Editing a nanobody against ribosomal protein L18e

The target was the archaeal 50S ribosomal protein L18e.

Target sequence: MKEKKENKNSKSAFWERAFSLLQKPRRSKKGMNLSRLSSITKEGDTVLVTDKLLGSGKMTHKLTIACDRFSASASALLKKAGCKVQSIAQLRKENPKGTGVMLVK

Starting nanobody, numbered sequentially along the chain: QVQLVESGGGLVQPGGSLRLSCAASGSDFSPGVMGWYRQAPGEQRESVASMNLQGLTTYADSVKGRFTISRDNAKNTVALQMNSLKPEDTAVYYCHARTFIYGIPVDYWGQGTQVTVSS

Here is the predicted structure of the unmutated complex.
Amino acid sequence: MKEKKENKNSKSAFWERAFSLLQKPRRSKKGMNLSRLSSITKEGDTVLVTDKLLGSGKMTHKLTIACDRFSASASALLKKAGCKVQSIAQLRKENPKGTGVMLVK
Amino acid sequence: QVQLVESGGGLVQPGGSLRLSCAASGSDFSPGVMGWYRQAPGEQRESVASMNLQGLTTYADSVKGRFTISRDNAKNTVALQMNSLKPEDTAVYYCHARTFIYGIPVDYWGQGTQVTVSS
Repeated sequence: MKEKKENKNSKSAFWERAFSLLQKPRRSKKGMNLSRLSSITKEGDTVLVTDKLLGSGKMTHKLTIACDRFSASASALLKKAGCKVQSIAQLRKENPKGTGVMLVK
Repeated sequence: QVQLVESGGGLVQPGGSLRLSCAASGSDFSPGVMGWYRQAPGEQRESVASMNLQGLTTYADSVKGRFTISRDNAKNTVALQMNSLKPEDTAVYYCHARTFIYGIPVDYWGQGTQVTVSS
């Protein structure tokens, strides 16, 4: 699907989708474990994780991760794997269009 | 209609150096990841080096300390400085770029450039 160049005044479709997922009630979210995150991503990907990152499984490659909720064990494992972690607010500031970012739910 | 164009391959003696370059031609294109893969005859294609927009780099263990990836985000170019080349580095080197369009991964590949390390 081609990018809509004529829609210059509209909000980013990526961030609209991301905020929709972020606003879901926490009880409806099951958490994202590291093995699942590894299986759907590739080396170097930039990902926005809308769920809590859980410290089960293995992180097998380096990612840049925007996420606001981590278990303590997930944080440690991501650092050990060499991942770059930042807040969702920081990602939005640096990348207001969401270009090149994978949205993970 | 993005095309990746590699340059800088060739024949070099062991211990020598080469610099590969890759540029995206044509369009308004902002890949999240750019990097290099290589494939020797009879082998599977393997990742050599990558760099994302945030400057996160990854290198294959076999090239760490000898190869350096660099990237110009404004021009969508990526380069690979290859030092201390070994016969085992002989392969076709492919430029790679990866992005997400509406959450869908899109991968782009160059045509490849031959690197031959031979005495």

All structures and outcomes here are model predictions, and none was measured experimentally.

The first mutant carried G32N and T58N, under which predicted binding was essentially unaffected. In CDR1, Gly32 had only grazed target Gly100, whereas Asn32 lay against it and hydrogen-bonded to target Thr46 and the Gly44 backbone. In CDR2, Asn58 kept threonine's hydrogen bond to target Glu43 and also reached Lys62. Binder Phe100 lost contact with target Gly100, which may have offset these gains. The starting design remained the parent sequence.

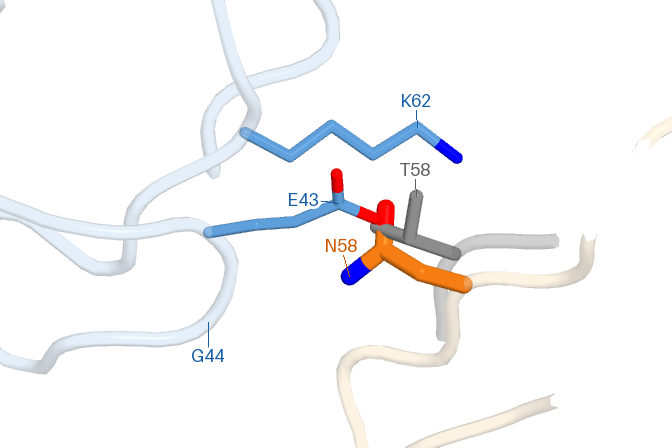
T58N near target Glu43, Gly44 and Lys62, with the old side chain gray, the new one orange and target residues blue. In every panel, a dashed line is a polar contact in that particular model; the text follows the consensus of the predictions, so the two can differ.

The mutant with G32L and V33I was predicted to lose much of its affinity. Gly32 and Val33 had sat by target Gly100 and Gly44, respectively, and the mutant could not be placed reliably. Larger hydrocarbon side chains may have crowded these loops without satisfying their polar backbone groups. Both edits were dropped.

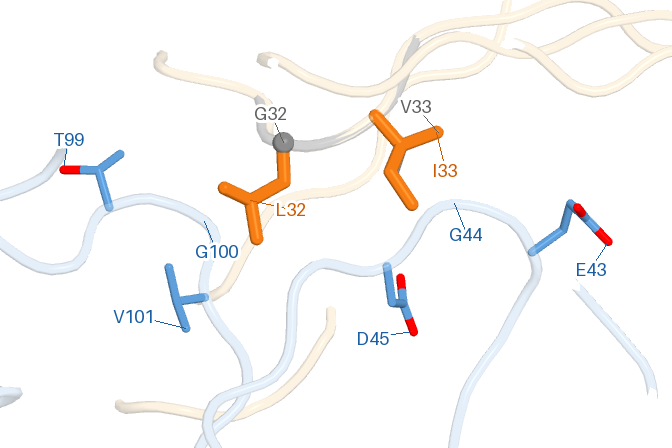
G32L and V33I laid onto the parent's pose, near target Gly44, Asp45 and Gly100.

The model suggested that G32R with L56Q left affinity far lower than before. No dependable complex emerged, and neither edit was kept. Leu56 in CDR2 had rested on target Lys62 and Leu63, a nonpolar contact that glutamine might make poorly. Arginine may also have been too long for the space around binder position 32.

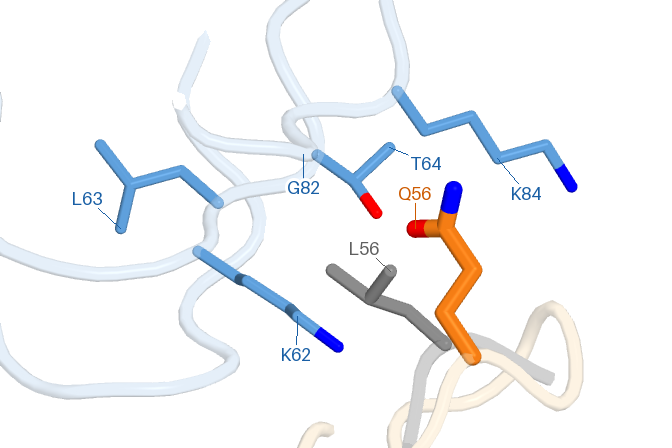
L56Q laid onto the parent's pose, near target Lys62, Leu63 and Thr64.

With L56E, T57Y and F100Y, affinity was expected to fall steeply. These edits put a charge in place of Leu56, enlarged a residue whose backbone bonded to target Lys62, and added a hydroxyl to the CDR3 ring lying on target Asp45, Gly100, Val101 and Met102. The pose was too uncertain to tell which mattered, and all were discarded.

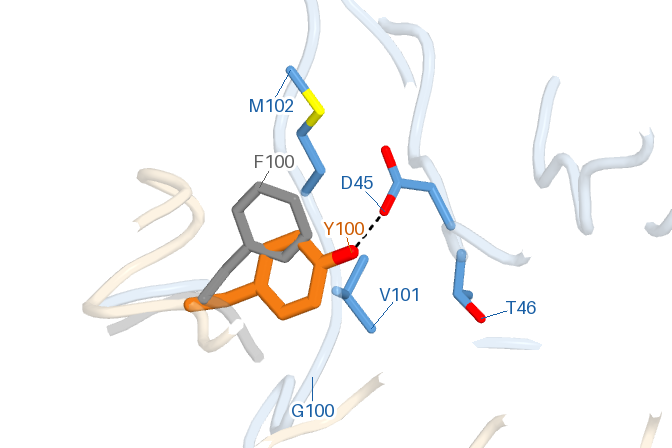
F100Y near target Asp45, Gly100, Val101 and Met102.

In silico, the affinity of the mutant with S30T and G32P declined sharply relative to the parent sequence, which was retained. Ser30 and Gly32 had only brushed target Thr99 and Gly100, so there was little contact to lose, yet no credible pose remained. Replacing flexible glycine with rigid proline may have distorted CDR1.

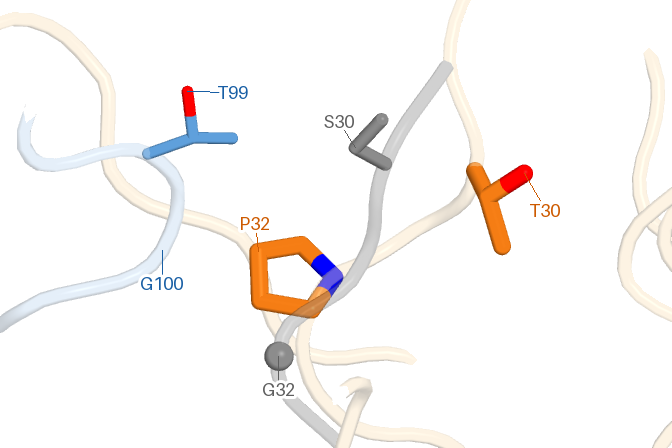
S30T and G32P near target Thr99 and Gly100.

Under T99D and I101V in CDR3, predicted binding was worse, and neither edit was kept. Asp99 lost threonine's faint contact with target Gly100, while position 101 made no steady contact in either form. Elsewhere, binder Asn52 gained a hydrogen bond to target Thr46 and binder Leu53 met target Thr99, but binder Thr57 and Thr58 lost their bonds to Lys62 and Glu43. The CDR3 edits seemed to have shifted how CDR2 sat.

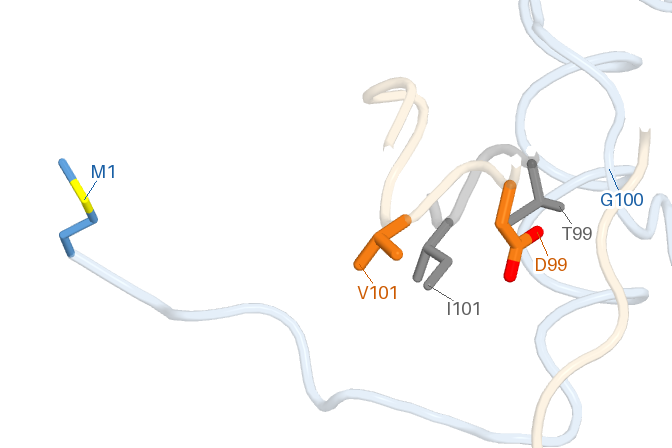
T99D and I101V with target Met1 and Gly100.

The mutant with D28E, V33R and Q54D lost considerable affinity in the model, had no trustworthy pose and was set aside. Binder Asp28 had made no steady contact, but Gln54 had hydrogen-bonded to target Thr46 and Lys84 and lain against Thr64. Aspartate may have been a poor substitute on those strands, or arginine too bulky where Val33 had met target Gly44.

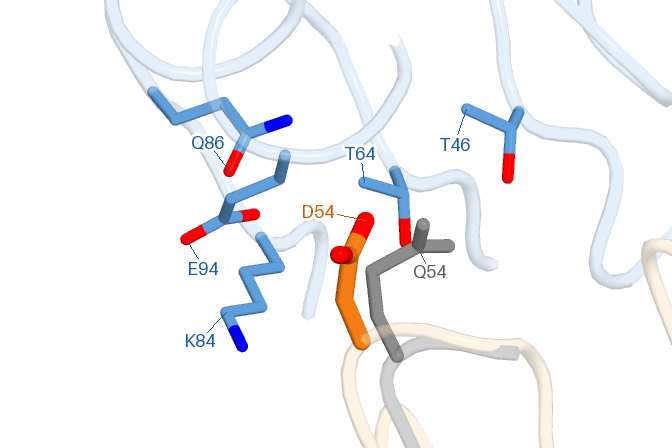
Q54D near target Thr46, Thr64 and Lys84.

The model put affinity after R98Q and Y102I far below that of the parent sequence, which stayed in place. Binder Arg98 had formed a salt bridge with target Asp45 while lying against the like-charged Lys42, and Tyr102 had no steady partner. Loss of the salt bridge was a plausible cause, though the mutant gave no reliable structure to confirm it.

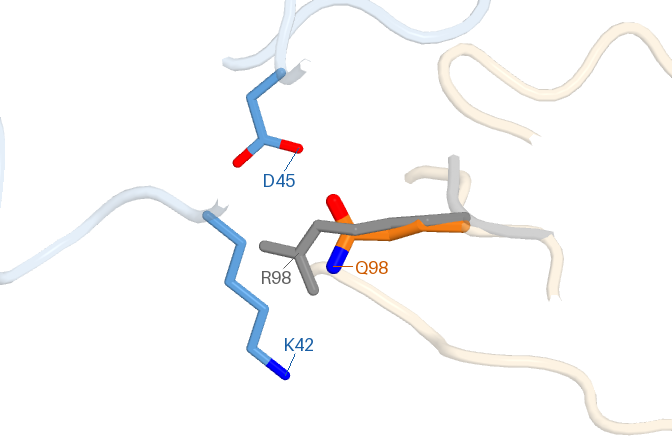
R98Q laid onto the parent's pose, near target Lys42 and Asp45.

With G32N, Q54S and F100H, affinity was expected to rise. Asn32 again hydrogen-bonded to target Thr46 and the Gly44 backbone. The shorter Ser54 bonded to target Thr64 in place of Thr46 and still touched Lys84. His100 kept phenylalanine's contacts with target Asp45 and Met102 but not those with Gly100 and Val101. Serine may have left Thr46 free for Asn32, and a polar ring may have suited the acidic Asp45, but the contributions could not be separated. This mutant became the parent sequence.

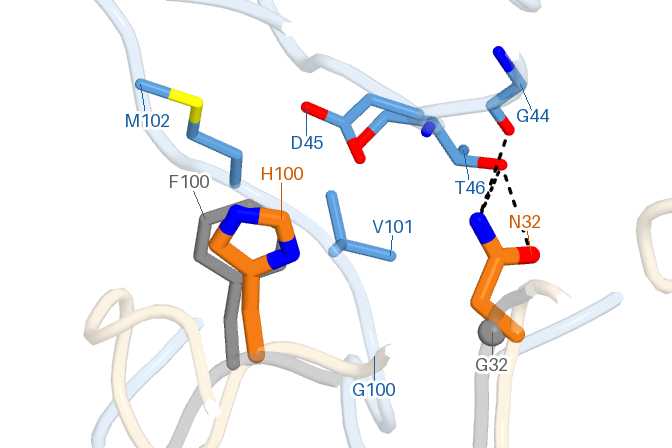
G32N and F100H near target Gly44, Asp45, Thr46 and Met102.

In silico, the mutant with T57Y and H100N declined in affinity and was not kept. Tyr57 preserved the hydrogen bond to target Lys62, which came from the binder's backbone, and added nothing. Asn100 touched target Gly100, Val101 and Met102 but lost histidine's contact with Asp45, suggesting that a ring reaching Asp45 was the more useful arrangement.

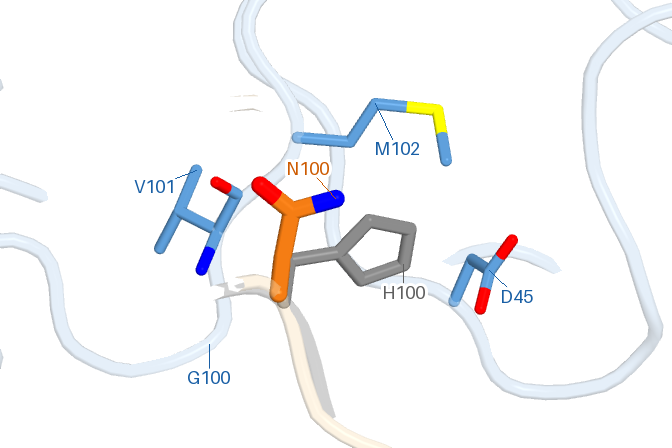
H100N near target Asp45, Gly100, Val101 and Met102.

Under N52L and S54Q, predicted binding was much worse, and both were dropped. Binder Asn52 had linked the target's Gly44 backbone and Thr64 through hydrogen bonds that a leucine side chain cannot make. The mutant had no dependable pose. Since Gln54 had been compatible with a pose in the starting design, Leu52 was the likelier cause.

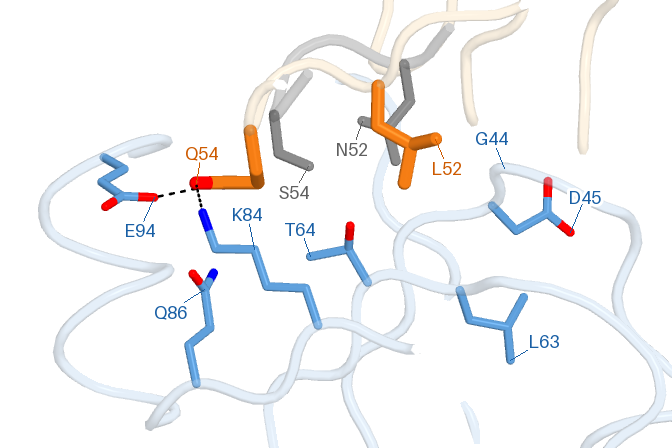
N52L and S54Q near target Gly44, Thr64 and Lys84.

The mutant with L56H and Y102F was predicted to lose a great deal of affinity and was discarded. Its placement on the target was unresolved. Binder Tyr102 had made no steady contact, so suspicion fell on exchanging Leu56, against target Lys62 and Leu63, for a polar ring. This fitted the results with glutamine and glutamate there, although each had come with other edits.

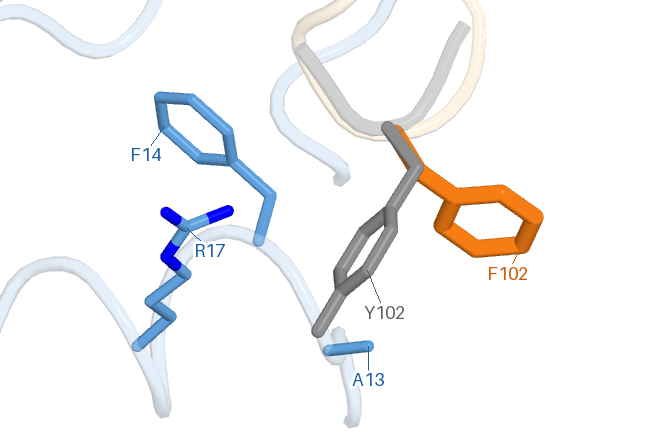
Y102F laid onto the parent's pose, with target Ala13, Phe14 and Arg17.

The model suggested that N32P with R98K left affinity far lower, with no convincing complex. Proline could not reproduce Asn32's hydrogen bonds to target Gly44 and Thr46. Lysine kept the charge of Arg98 but lacked the broad guanidinium group that had paired with target Asp45. Either loss could have been responsible, and the parent sequence stood.

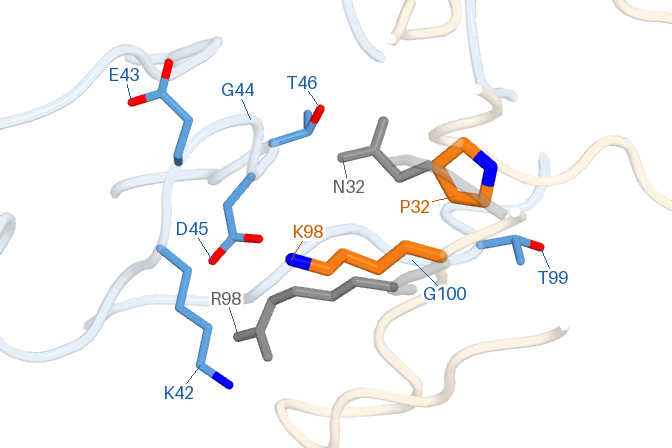
N32P and R98K near target Lys42, Gly44, Asp45 and Thr46.

With F29I and T58N, the computed affinity rose. In CDR1, Phe29 had made no steady contact, and Ile29 only grazed target Thr99. Asn58 stayed against target Glu43 but lacked the hydrogen bond that Thr58 had made. The contacts did not explain the gain. Both edits were carried into the new parent sequence.

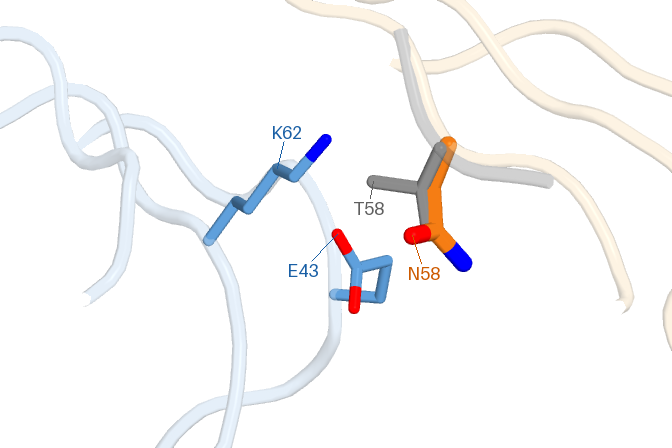
T58N near target Glu43 and Lys62.

In silico, affinity declined with S54Q and H100F, which restored two starting residues. Gln54 kept the backbone bond to target Lys84 but traded serine's hydrogen bond with Thr64 for one with Thr46. Phe100 touched target Asp45 and Met102, as histidine had. The result supported Ser54 and His100 as a pair without showing which mattered more, and both stayed.

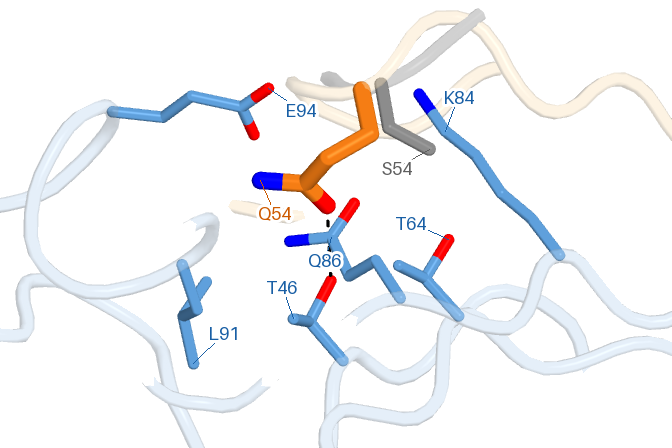
S54Q near target Thr46, Thr64 and Lys84.

Under V33N and G103N, predicted binding was better. Asn33 kept valine's contact with target Gly44 and added a hydrogen bond to the Glu43 backbone. In CDR3, Gly103 had made no steady contact, whereas Asn103 lay against target Leu103 and bonded to its backbone. Each amide apparently found an available main-chain partner, though neither edit was tested alone. This mutant became the parent sequence.

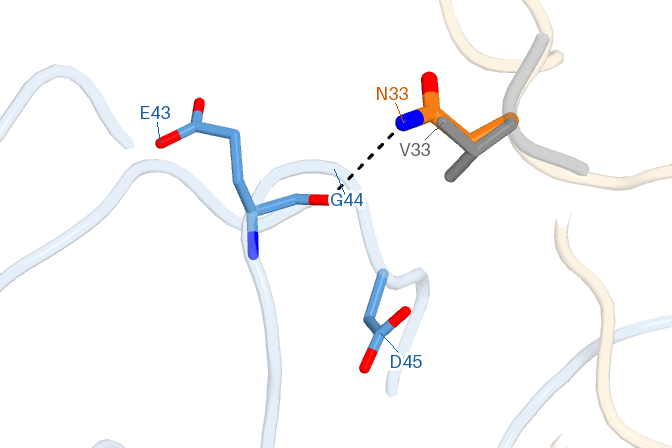
V33N near target Glu43, Gly44 and Asp45.

The mutant with N33T and R98Q was predicted to suffer a large loss of affinity. Thr33 lost the bond to the target's Glu43 backbone and only skimmed Gly44. Neutral Gln98 lost the salt bridge and barely reached target Lys42 and Asp45. Binder Asn103 gained contact with target Met102, but that apparently could not make up for a looser hold on the loop from Lys42 to Asp45. Neither edit was kept.

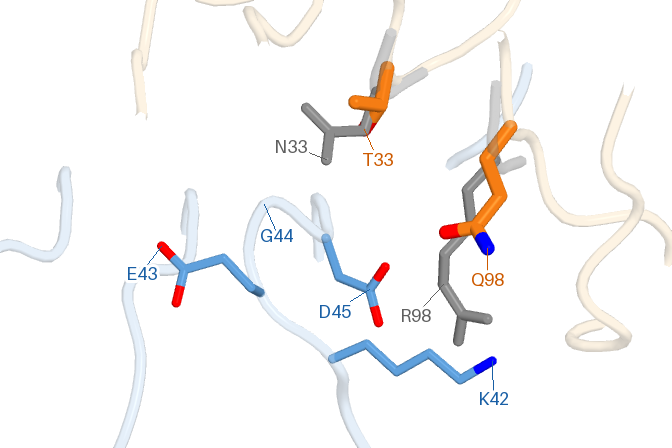
N33T and R98Q near target Lys42, Glu43, Gly44 and Asp45.

The best design overall carried F29I, G32N, V33N, Q54S, T58N, F100H and G103N. It was predicted to bind far better than the starting nanobody, with a confidently modelled interface.

Final sequence: QVQLVESGGGLVQPGGSLRLSCAASGSDISPNNMGWYRQAPGEQRESVASMNLSGLTNYADSVKGRFTISRDNAKNTVALQMNSLKPEDTAVYYCHARTHIYNIPVDYWGQGTQVTVSS

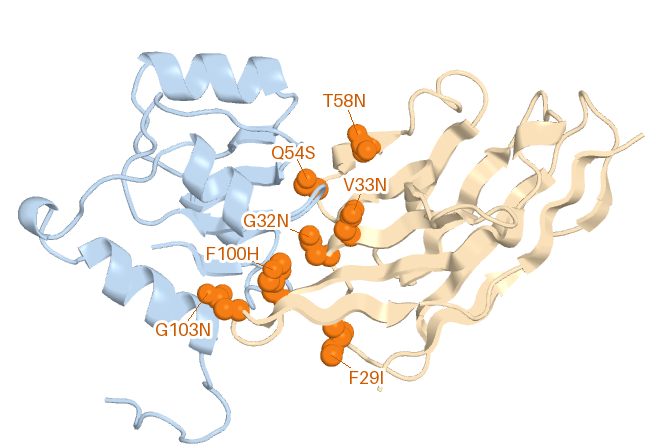
The final complex, with the target pale blue, the binder pale orange and side chains that differ from the start as orange spheres.

The predictions favored compact polar side chains along the target's Lys42 to Asp45 loop and the neighboring strands. Asparagines at binder positions 32, 33 and 52 bonded to the backbone of target Glu43 and Gly44 and to Thr46 and Thr64, while another at 103 reached the backbone of target Leu103. Serine at 54 fitted by target Thr64 and Lys84. Around these, the favored binder residues were arginine at 98 for the salt bridge to Asp45, histidine at 100 against Asp45 and Met102, and leucine at 56 against Lys62 and Leu63. Binder position 57 contributed through its backbone, and the roles of Ile29 and Asn58 remained unclear.

The predictions disfavored mutants with leucine, arginine or proline at binder position 32, isoleucine, arginine or threonine at 33, leucine at 52, a polar or charged residue at 56, or a replacement for Arg98, even lysine. Every mutant combined edits, so these preferences were inferred from combinations and none was established for a single residue.